# A nanobody against a Sphingomonadales response regulator

The binder covers a mostly helical surface on a response regulator from Sphingomonadales. Along the target stretch from E24 to I36, hydrophobic residues such as L26, V27 and F29 lie among the polar D30, E32 and H33. Beside them runs a target loop carrying K111, P112 and Y113.

Target sequence: MFFGKGTIGKSRKAIRRILVVEDEPLVAFDNEHFLIGAGYTVVGTVDSHAHAVALIAQEAVDLVIADVHLAGQEDGVAVAAVAQERGIAVLFVTGACPLHARHLAYGCLAKPYSQRDLLASIEAVDMLIRGKKRLRRLPPGLSLFTGPPATGEGDRPGVDA

Starting nanobody: QLQLVESGGGLVQAGGSLRLSCTASGSTYSMGWFRQGPGKEREFVAYINFAGDRIYYADSVKGRFTISRDNAKNTLYLQMNSLKSEDTAVYYCAALEEGLLSSQVWGKGTRVTVSS

The predicted pose of the binder on its target:
């Protein structure tokens, strides 16, 4: 019986494999390079809903970093819906956080942000996934979405075999 | 505010070569070239990071175009060889300004016309 499996498994990082969804290619390439240098695997950088969905279907992904607006539409919210259906964590990055889509993501990092703020935001989401009780000081542009789960609660701590 | 000014556009015959330049008014981080052909959406052409050791190309230009930069002159280059009629476009320089790494700054563009 490993009732602490979720907790012990979460003592290791929950986020290792990241998908970047960003339609400004300089931002996407720089974030890819920075994340790889920080020890993450970037499974892809894509600029569209269709490419993001295809990659989610083909690769193991722990976190999607999604710009809310792709090509002038809220396609990043649609990507988040697909990710959430597969249990993949989402962090939005955007000029305006999509309050109507809060249930799809762990949080939202406001533009403009630094690469340091992005890394700290990913670490905050990782800690939430791992069930940590106390978060460190958050980057100034990060809003966490800590409302109740969309479903009932029985999936939680301590009983997960 | 960072300013980017492209130059070197013009009329060239298919199979020919052209070199574009982009001069920045201040320090830049990553830079790239984009283009917008007639009736088309703007598309990515090439990327280069600050150190010049990380470079990406769109598939349509691989092997024909070379991006480079001279950080001492705050200048980005695009060497375009083996030009085709589909390379006809307005070419835009873009950069990430140091300190504002979450959005791009754009130049005004320079026109390239490839005649057959």
């Amino acid at each position: 019986m490993f009732f602490g499996k979720g907790t012990i498994g979460k003592s290791r990082k929950a986020i290792r494999r990241i998908l970047v969804v960003e339609d400004e290619p300089l931002v996407a390439f720089d974030n890819e390079h920075f994340l790889i240098g920080a020890g993450y695997t970037v499974v892809g950088t894509v600029d569209s809903h269709a490419h993001a969905v295809a990659l989610i279907a083909q690769e193991a992904v722990d976190l999607v970093i999604a710009d809310v607006h792709l090509a002038g539409q809220e396609d990043g919210v649609a990507v988040a819906a697909v990710a959430q259906e597969r249990g993949i964590a989402v962090l939005f990055v955007t000029g305006a956080c999509p309050l109507h889509a809060r249930h799809l993501a762990y949080g939202c990092l406001a533009k403009p942000y630094s690469q340091r703020d992005l890394l700290a935001s990913i670490e905050a989401v990782d800690m939430l996934i791992r069930g940590k009780k106390r978060l460190r000081r958050l980057p100034p542009g990060l809003s966490l979405f800590t409302g109740p789960p969309a479903t009932g609660e029985g999936d939680r701590p301590g009983v997960d075999a | 505010q960072l300013q980017l000014v492209e130059s070197g556009g013009g009329l060239v015959q298919a199979g020919g070569s052209l070199r574009l330049s982009c001069t920045a008014s201040g320090s830049t981080y990553s830079m790239g070239w984009f283009r917008q052909g007639p009736g088309k959406e703007r598309e990515f052409v090439a990327y280069i990071n600050f150190a010049g050791d990380r470079i990406y190309y769109a598939d349509s230009v691989k092997g024909r175009f070379t991006i480079s930069r001279d950080n001492a002159k705050n200048t980005l280059y695009l060497q375009m060889n083996s030009l085709k009629s589909e390379d006809t476009a307005v070419y835009y320089c873009a950069a990430l300004e140091e300190g504002l790494l979450s959005s791009q700054v754009w130049g005004k563009g320079t026109r390239v016309t490839v005649s057959s």

Numbering is sequential along each chain and follows no antibody scheme. Target residues are labelled as such, and all others belong to the binder. Every structure here is a computer model, and every effect on binding is predicted from those models, not measured. Each variant is compared with the parent sequence, meaning the best design up to that point.

## The CDR2 and CDR3 sides of the interface

Variant 1 combines N49S, at the start of CDR2, with L101V and Q104I in CDR3. N49 has no steady contact, and L101 rests against target Q115. Q104 touches target E24 and L26, hydrogen bonding to the latter's backbone. Would this variant bind less well than the starting nanobody?

Result: No, it is predicted to bind better, and all three swaps are kept. S49 meets target H33, V101 adds packing and a backbone-to-backbone hydrogen bond with target Y113, and I104 trades the old hydrogen bond for contact with target V27. Elsewhere, Y29 reaches target Q115, while D53 and Y56 hydrogen bond to target H33 and E32, respectively. Backbone pairing and wider hydrophobic coverage may both help, but no swap can be credited alone.

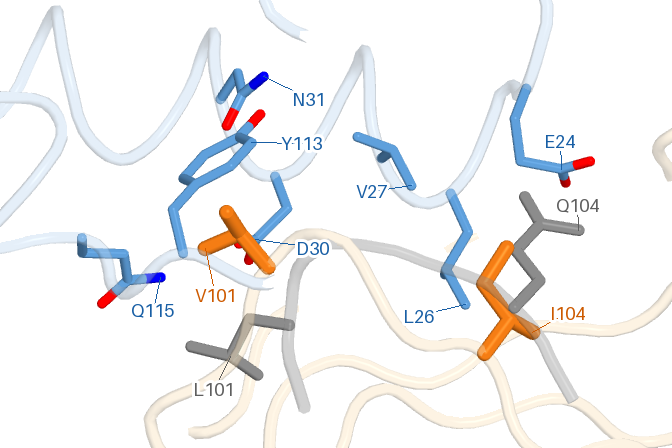
L101V and Q104I near target E24, L26, V27, Y113 and Q115, with old side chains gray, new ones orange and target residues blue. In every panel, a dashed line is a polar contact in that particular model; a bond that most other predictions lack is treated as absent in the text.

Variant 2 makes R54Y and Y56L on the CDR2 side. R54 lies against target H33, while Y56 touches target F29 and hydrogen bonds to target E32. If this variant were made, would it lose grip on the target?

Result: No, its grip is expected to tighten, and it becomes the parent sequence. Y54 takes over the hydrogen bond and lies against target E32 and H33, while L56 still covers target F29. The pair may divide the polar and hydrophobic work more effectively.

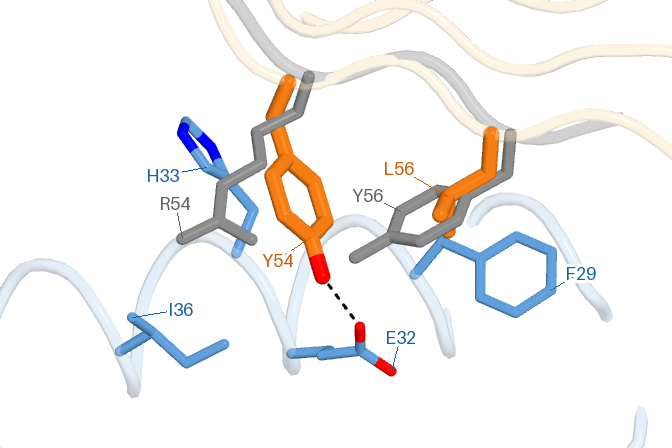
R54Y and Y56L beside target F29, E32, H33 and I36.

Variant 3 combines Y29G in CDR1 with Y54R and V101F. Y29 touches target D30 and hydrogen bonds to target Q115, and Y54 engages target E32 and H33. V101 pairs with the backbone of target Y113 and touches target S114 and Q115. Is it fair to call this variant a better binder than the parent sequence?

Result: No, it is predicted to bind far worse and is dropped. The model finds no reliable placement, so there are no new contacts to read. Phenylalanine might crowd the target loop, but this variant cannot separate the three swaps.

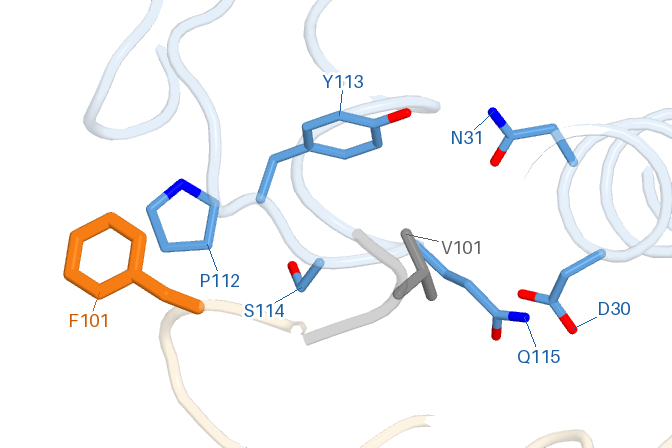
V101F laid onto the earlier design's pose, near target D30, N31 and P112 through Q115.

## Around target D30 and along the helix

Variant 4 makes L96D in CDR3, replacing a leucine that touches target L26 and D30. Is this swap likely to strengthen binding?

Result: No, the prediction is about neutral, and L96 stays. D96 still touches target L26 but brings a negative charge near target D30. Y29 and V101 gain contact with target F34, as does S102 with target P112. Meanwhile, Y29 and S30 lose packing against target D30, and Y29 against target Q115. These gains and losses may cancel.

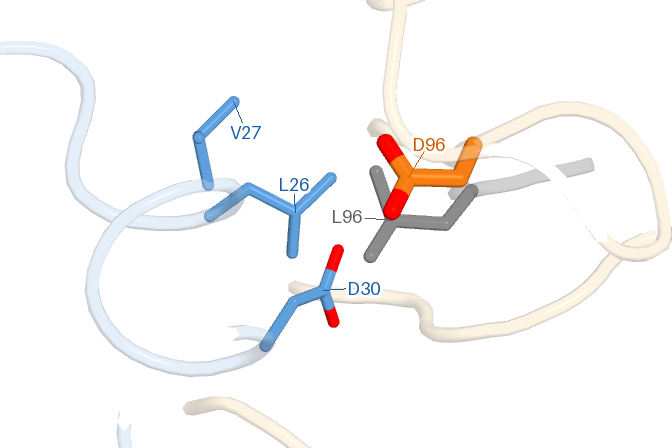
L96D beside target L26, V27 and D30.

Variant 5 makes Y29G alone, removing the side chain that touches target D30 and hydrogen bonds to target Q115. What does this do to affinity?

Result: It raises predicted affinity, and G29 is carried forward. Glycine makes no steady contact, and packing is also lost between S30 and target D30 and between L100 and target P112. The contacts do not explain the gain, although glycine might let CDR1 adopt a less strained shape. Y29G by itself is therefore unlikely to account for variant 3.

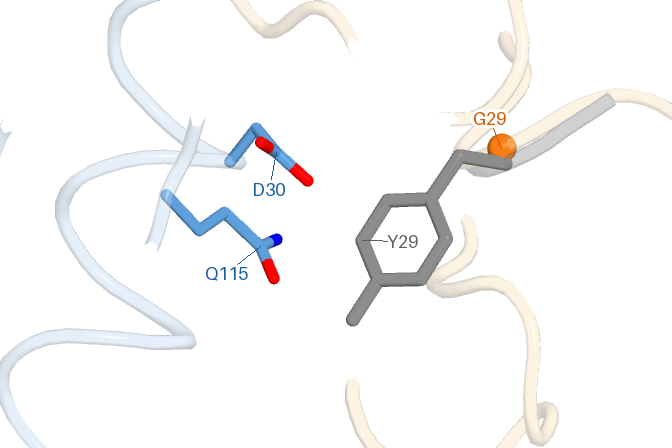
Y29G with target D30 and Q115.

Variant 6 makes Y54L in CDR2. In the current parent sequence, Y54 hydrogen bonds to target E32 and lies across target E32, H33 and I36. Would this variant bind less well?

Result: Yes, less well according to the model, so Y54 stays. Leucine keeps only the contact with target H33. It lacks both the hydroxyl and the reach of tyrosine, which suggests that hydrophobicity alone is not enough here.

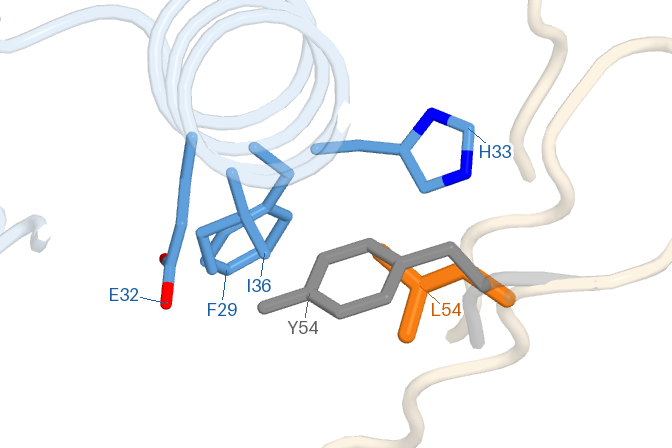
Y54L near target F29, E32, H33 and I36.

Variant 7 makes L96E, again replacing the leucine that rests on target L26 and D30. Would the binder lose grip with this swap?

Result: No, its modelled grip tightens, and E96 joins the parent sequence. E96 gives up the leucine's packing and sits near the like charge of target D30. V101 gains target V27 and D30 while leaving target Q115, and I104 loses target V27.

The glutamate's own contacts do not explain the improvement, but the repacking of V101 might. Being longer than aspartate, glutamate may also have more freedom in placing its charge. That comparison is uncertain, because variant 4 still carries Y29.

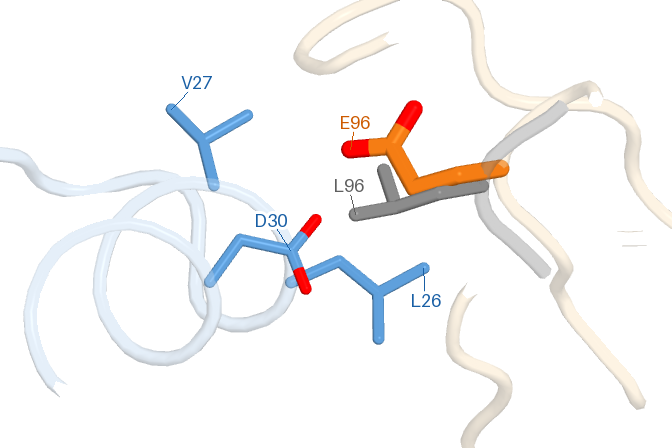
L96E beside target L26, V27 and D30.

## The target loop and the start of the helix

Variant 8 combines L56Y with the CDR3 swaps L100Y and S102K. L56 covers target F29, L100 only grazes target Y113, and S102 rests against target K111. The claim is that this variant binds better than the parent sequence: agree or disagree?

Result: Disagree. Its predicted binding is far worse, no convincing complex emerges, and none of the swaps is kept. A lysine beside target K111 could be repelled, and either tyrosine could be too bulky, but their effects are not separated.

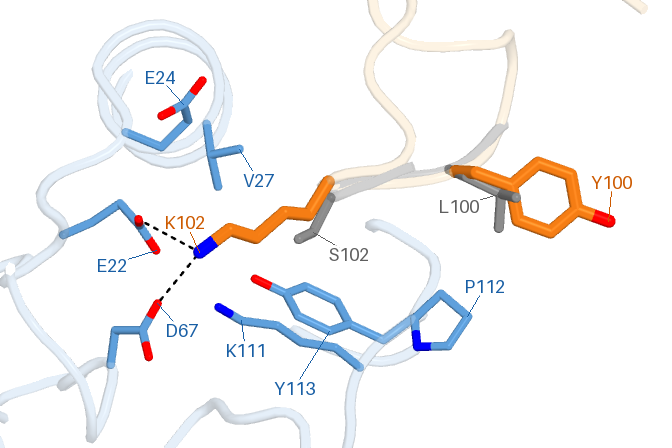
S102K and L100Y near target E22, E24, D67, K111, P112 and Y113.

Variant 9 makes G32F in the strand after CDR1, where the glycine just brushes target L26. Is this likely to strengthen binding?

Result: No, it is predicted to weaken binding greatly, and G32 stays. The binder's position on the target becomes uncertain. The absence of a side chain probably leaves room for target L26 or for neighbouring binder residues, and a ring would take up that room.

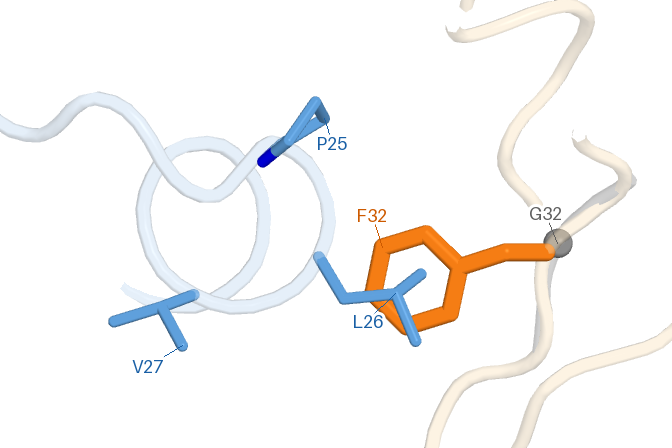
G32F laid onto the earlier design's pose, with target P25, L26 and V27.

Variant 10 makes L100F alone, at the CDR3 leucine that lightly touches target Y113. What happens to affinity?

Result: Computed affinity falls sharply, and L100 stays. With no dependable model of the complex, contacts cannot supply a reason. An aromatic ring may disturb the shape of CDR3, which would also fit the result for variant 8, containing L100Y.

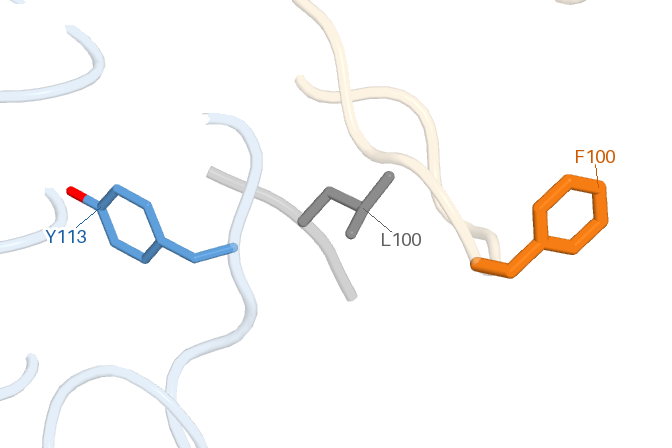
L100F laid onto the earlier design's pose, beside target Y113.

## CDR2 beside target E32 and H33

Variant 11 makes D53N, removing the charge from a residue that has only marginal contact with target H33. Would it bind less well than the parent sequence?

Result: Yes, far less well in the prediction, and the swap is discarded. N53 has no steady contact, the binder shifts on the target, and framework residue F34 loses target L26. Because asparagine is close to aspartate in size, the carboxylate may be what matters, perhaps by holding CDR2 in position.

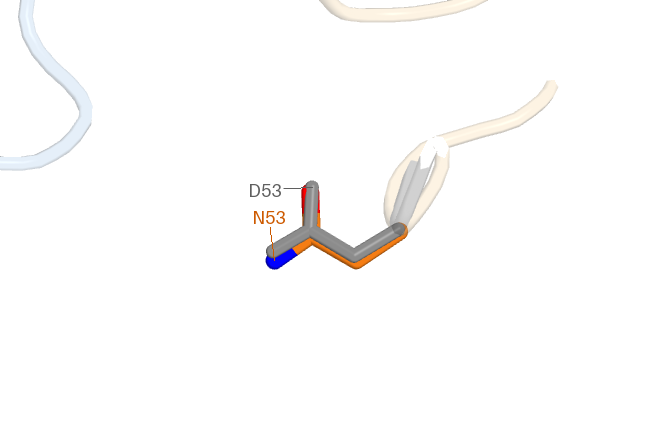
D53N, with the old binder laid onto the new pose and no target residue close enough to draw.

Variant 12 makes Y54N, replacing the tyrosine that hydrogen bonds to target E32 and covers target H33 and I36. If it were made, would it lose grip?

Result: Yes, its grip is expected to loosen, so Y54 remains. N54 touches only target H33, and Y47 loses its packing against target D30. Asparagine can form hydrogen bonds but is probably too short to replace this one.

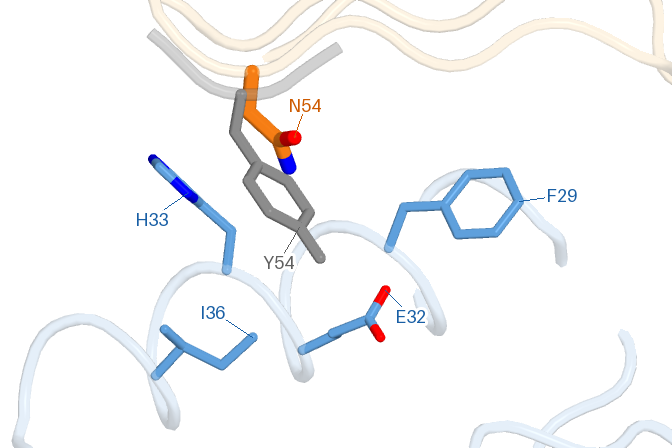
Y54N near target F29, E32, H33 and I36.

Variant 13 makes D53G, deleting the side chain that skims target H33. Does the claim that this is a better binder hold up?

Result: No, modelled binding is far worse, and D53 stays. As with asparagine, the new residue has no steady contact, the binder moves, and its F34 parts from target L26. Two different replacements with the same consequence support the inference that aspartate helps set the binding geometry.

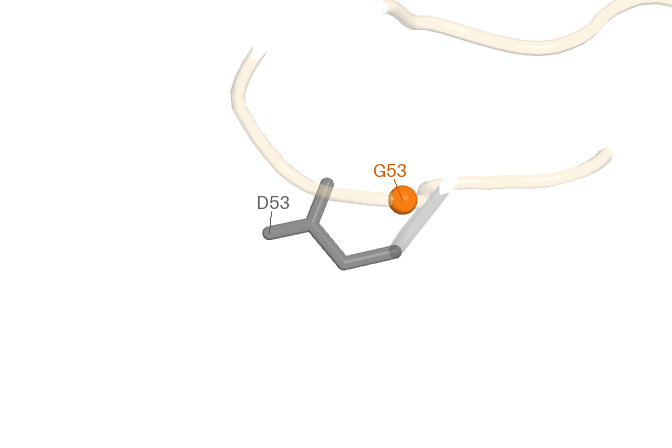
D53G, with the old binder laid onto the new pose and no target residue near enough to show.

Variant 14 makes Y54R alone, putting a positive charge where tyrosine spans target E32, H33 and I36. Is this likely to strengthen binding?

Result: No, predicted binding weakens, and the parent sequence is unchanged. R54 forms a salt bridge with target E32 and touches target H33, but contact with target I36 is lost, as is the packing of Y47 against target D30. The charge pair apparently cannot make up for the ring's coverage. This swap may thus contribute to the result for variant 3, while V101F remains untested alone.

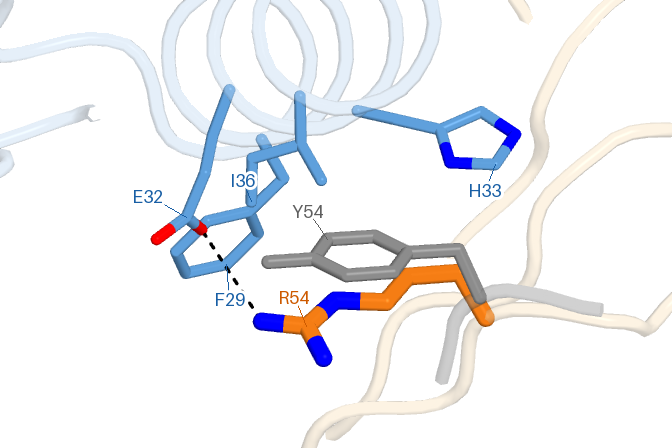
Y54R near target F29, E32, H33 and I36.

## Between the helix and the loop

Variant 15 combines S30A in CDR1 with V101L and S103G in CDR3. S30 hydrogen bonds to target D30, and S103 grazes target P112. V101 touches target V27, D30, F34 and Y113, pairing with the backbone of the last. What do these swaps do to affinity?

Result: They lower predicted affinity greatly and are not kept. A30 loses the hydrogen bond, and G103 has no steady contact. L101 keeps the backbone pairing and touches target Y113 and S114, but leaves the helix. E96 gains packing against target L26 and D30, while I104 loses target E24. The missing hydroxyl and the lost bridge between helix and loop are plausible causes, though neither is isolated.

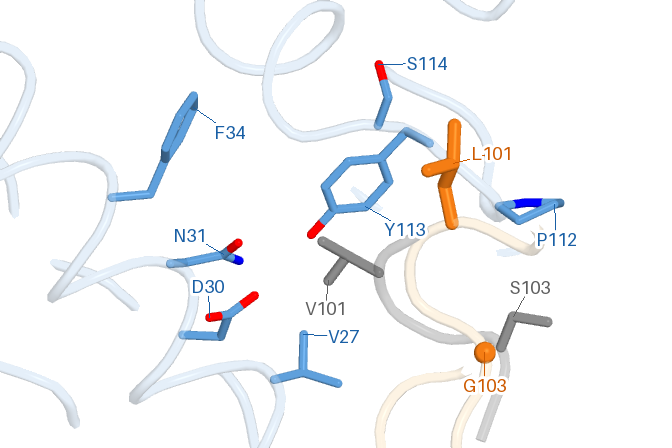
V101L and S103G near target V27, D30, F34, P112, Y113 and S114.

## The whole interface

The best design is variant 7, which carries Y29G, N49S, R54Y, Y56L, L96E, L101V and Q104I. It is predicted to bind far better than the starting nanobody, and its interface is modelled with confidence.

Final sequence: QLQLVESGGGLVQAGGSLRLSCTASGSTGSMGWFRQGPGKEREFVAYISFAGDYILYADSVKGRFTISRDNAKNTLYLQMNSLKSEDTAVYYCAAEEEGLVSSIVWGKGTRVTVSS

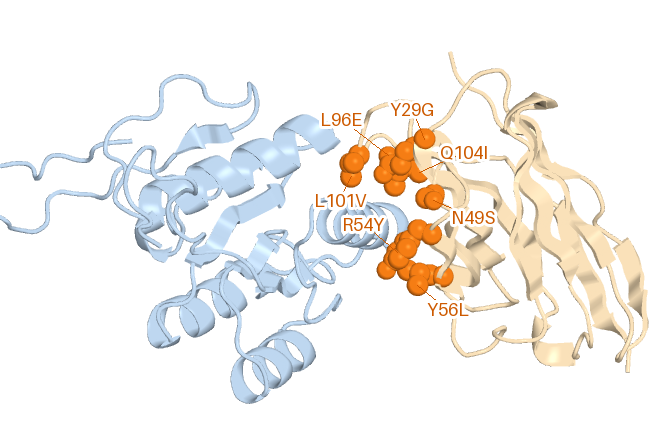
The final complex, with the target pale blue, the binder pale orange and side chains that differ from the start shown as orange spheres.

The predictions favor hydrophobic cover over target P25, L26 and F29, supplied by binder F34, F44, Y47, L56 and I104. The helix's acidic residues are met by hydroxyls, with S30 and Y47 bonding to target D30 and Y54 to target E32. At position 54, tyrosine also covers target H33 and I36, and is preferred to leucine, asparagine and arginine.

Compact side chains complete the interface, although none is tested alone. S49 sits against target H33, S102 meets target K111, and V101 links the helix to the backbone of target Y113. The models also favor glycine at 29, aspartate at 53 and glutamate at 96, for reasons that direct contacts leave open.

The predictions argue against phenylalanine at 32 or 100 and against removing the carboxylate at 53. At these positions, slight contact with the target does not mean that a residue is free to change.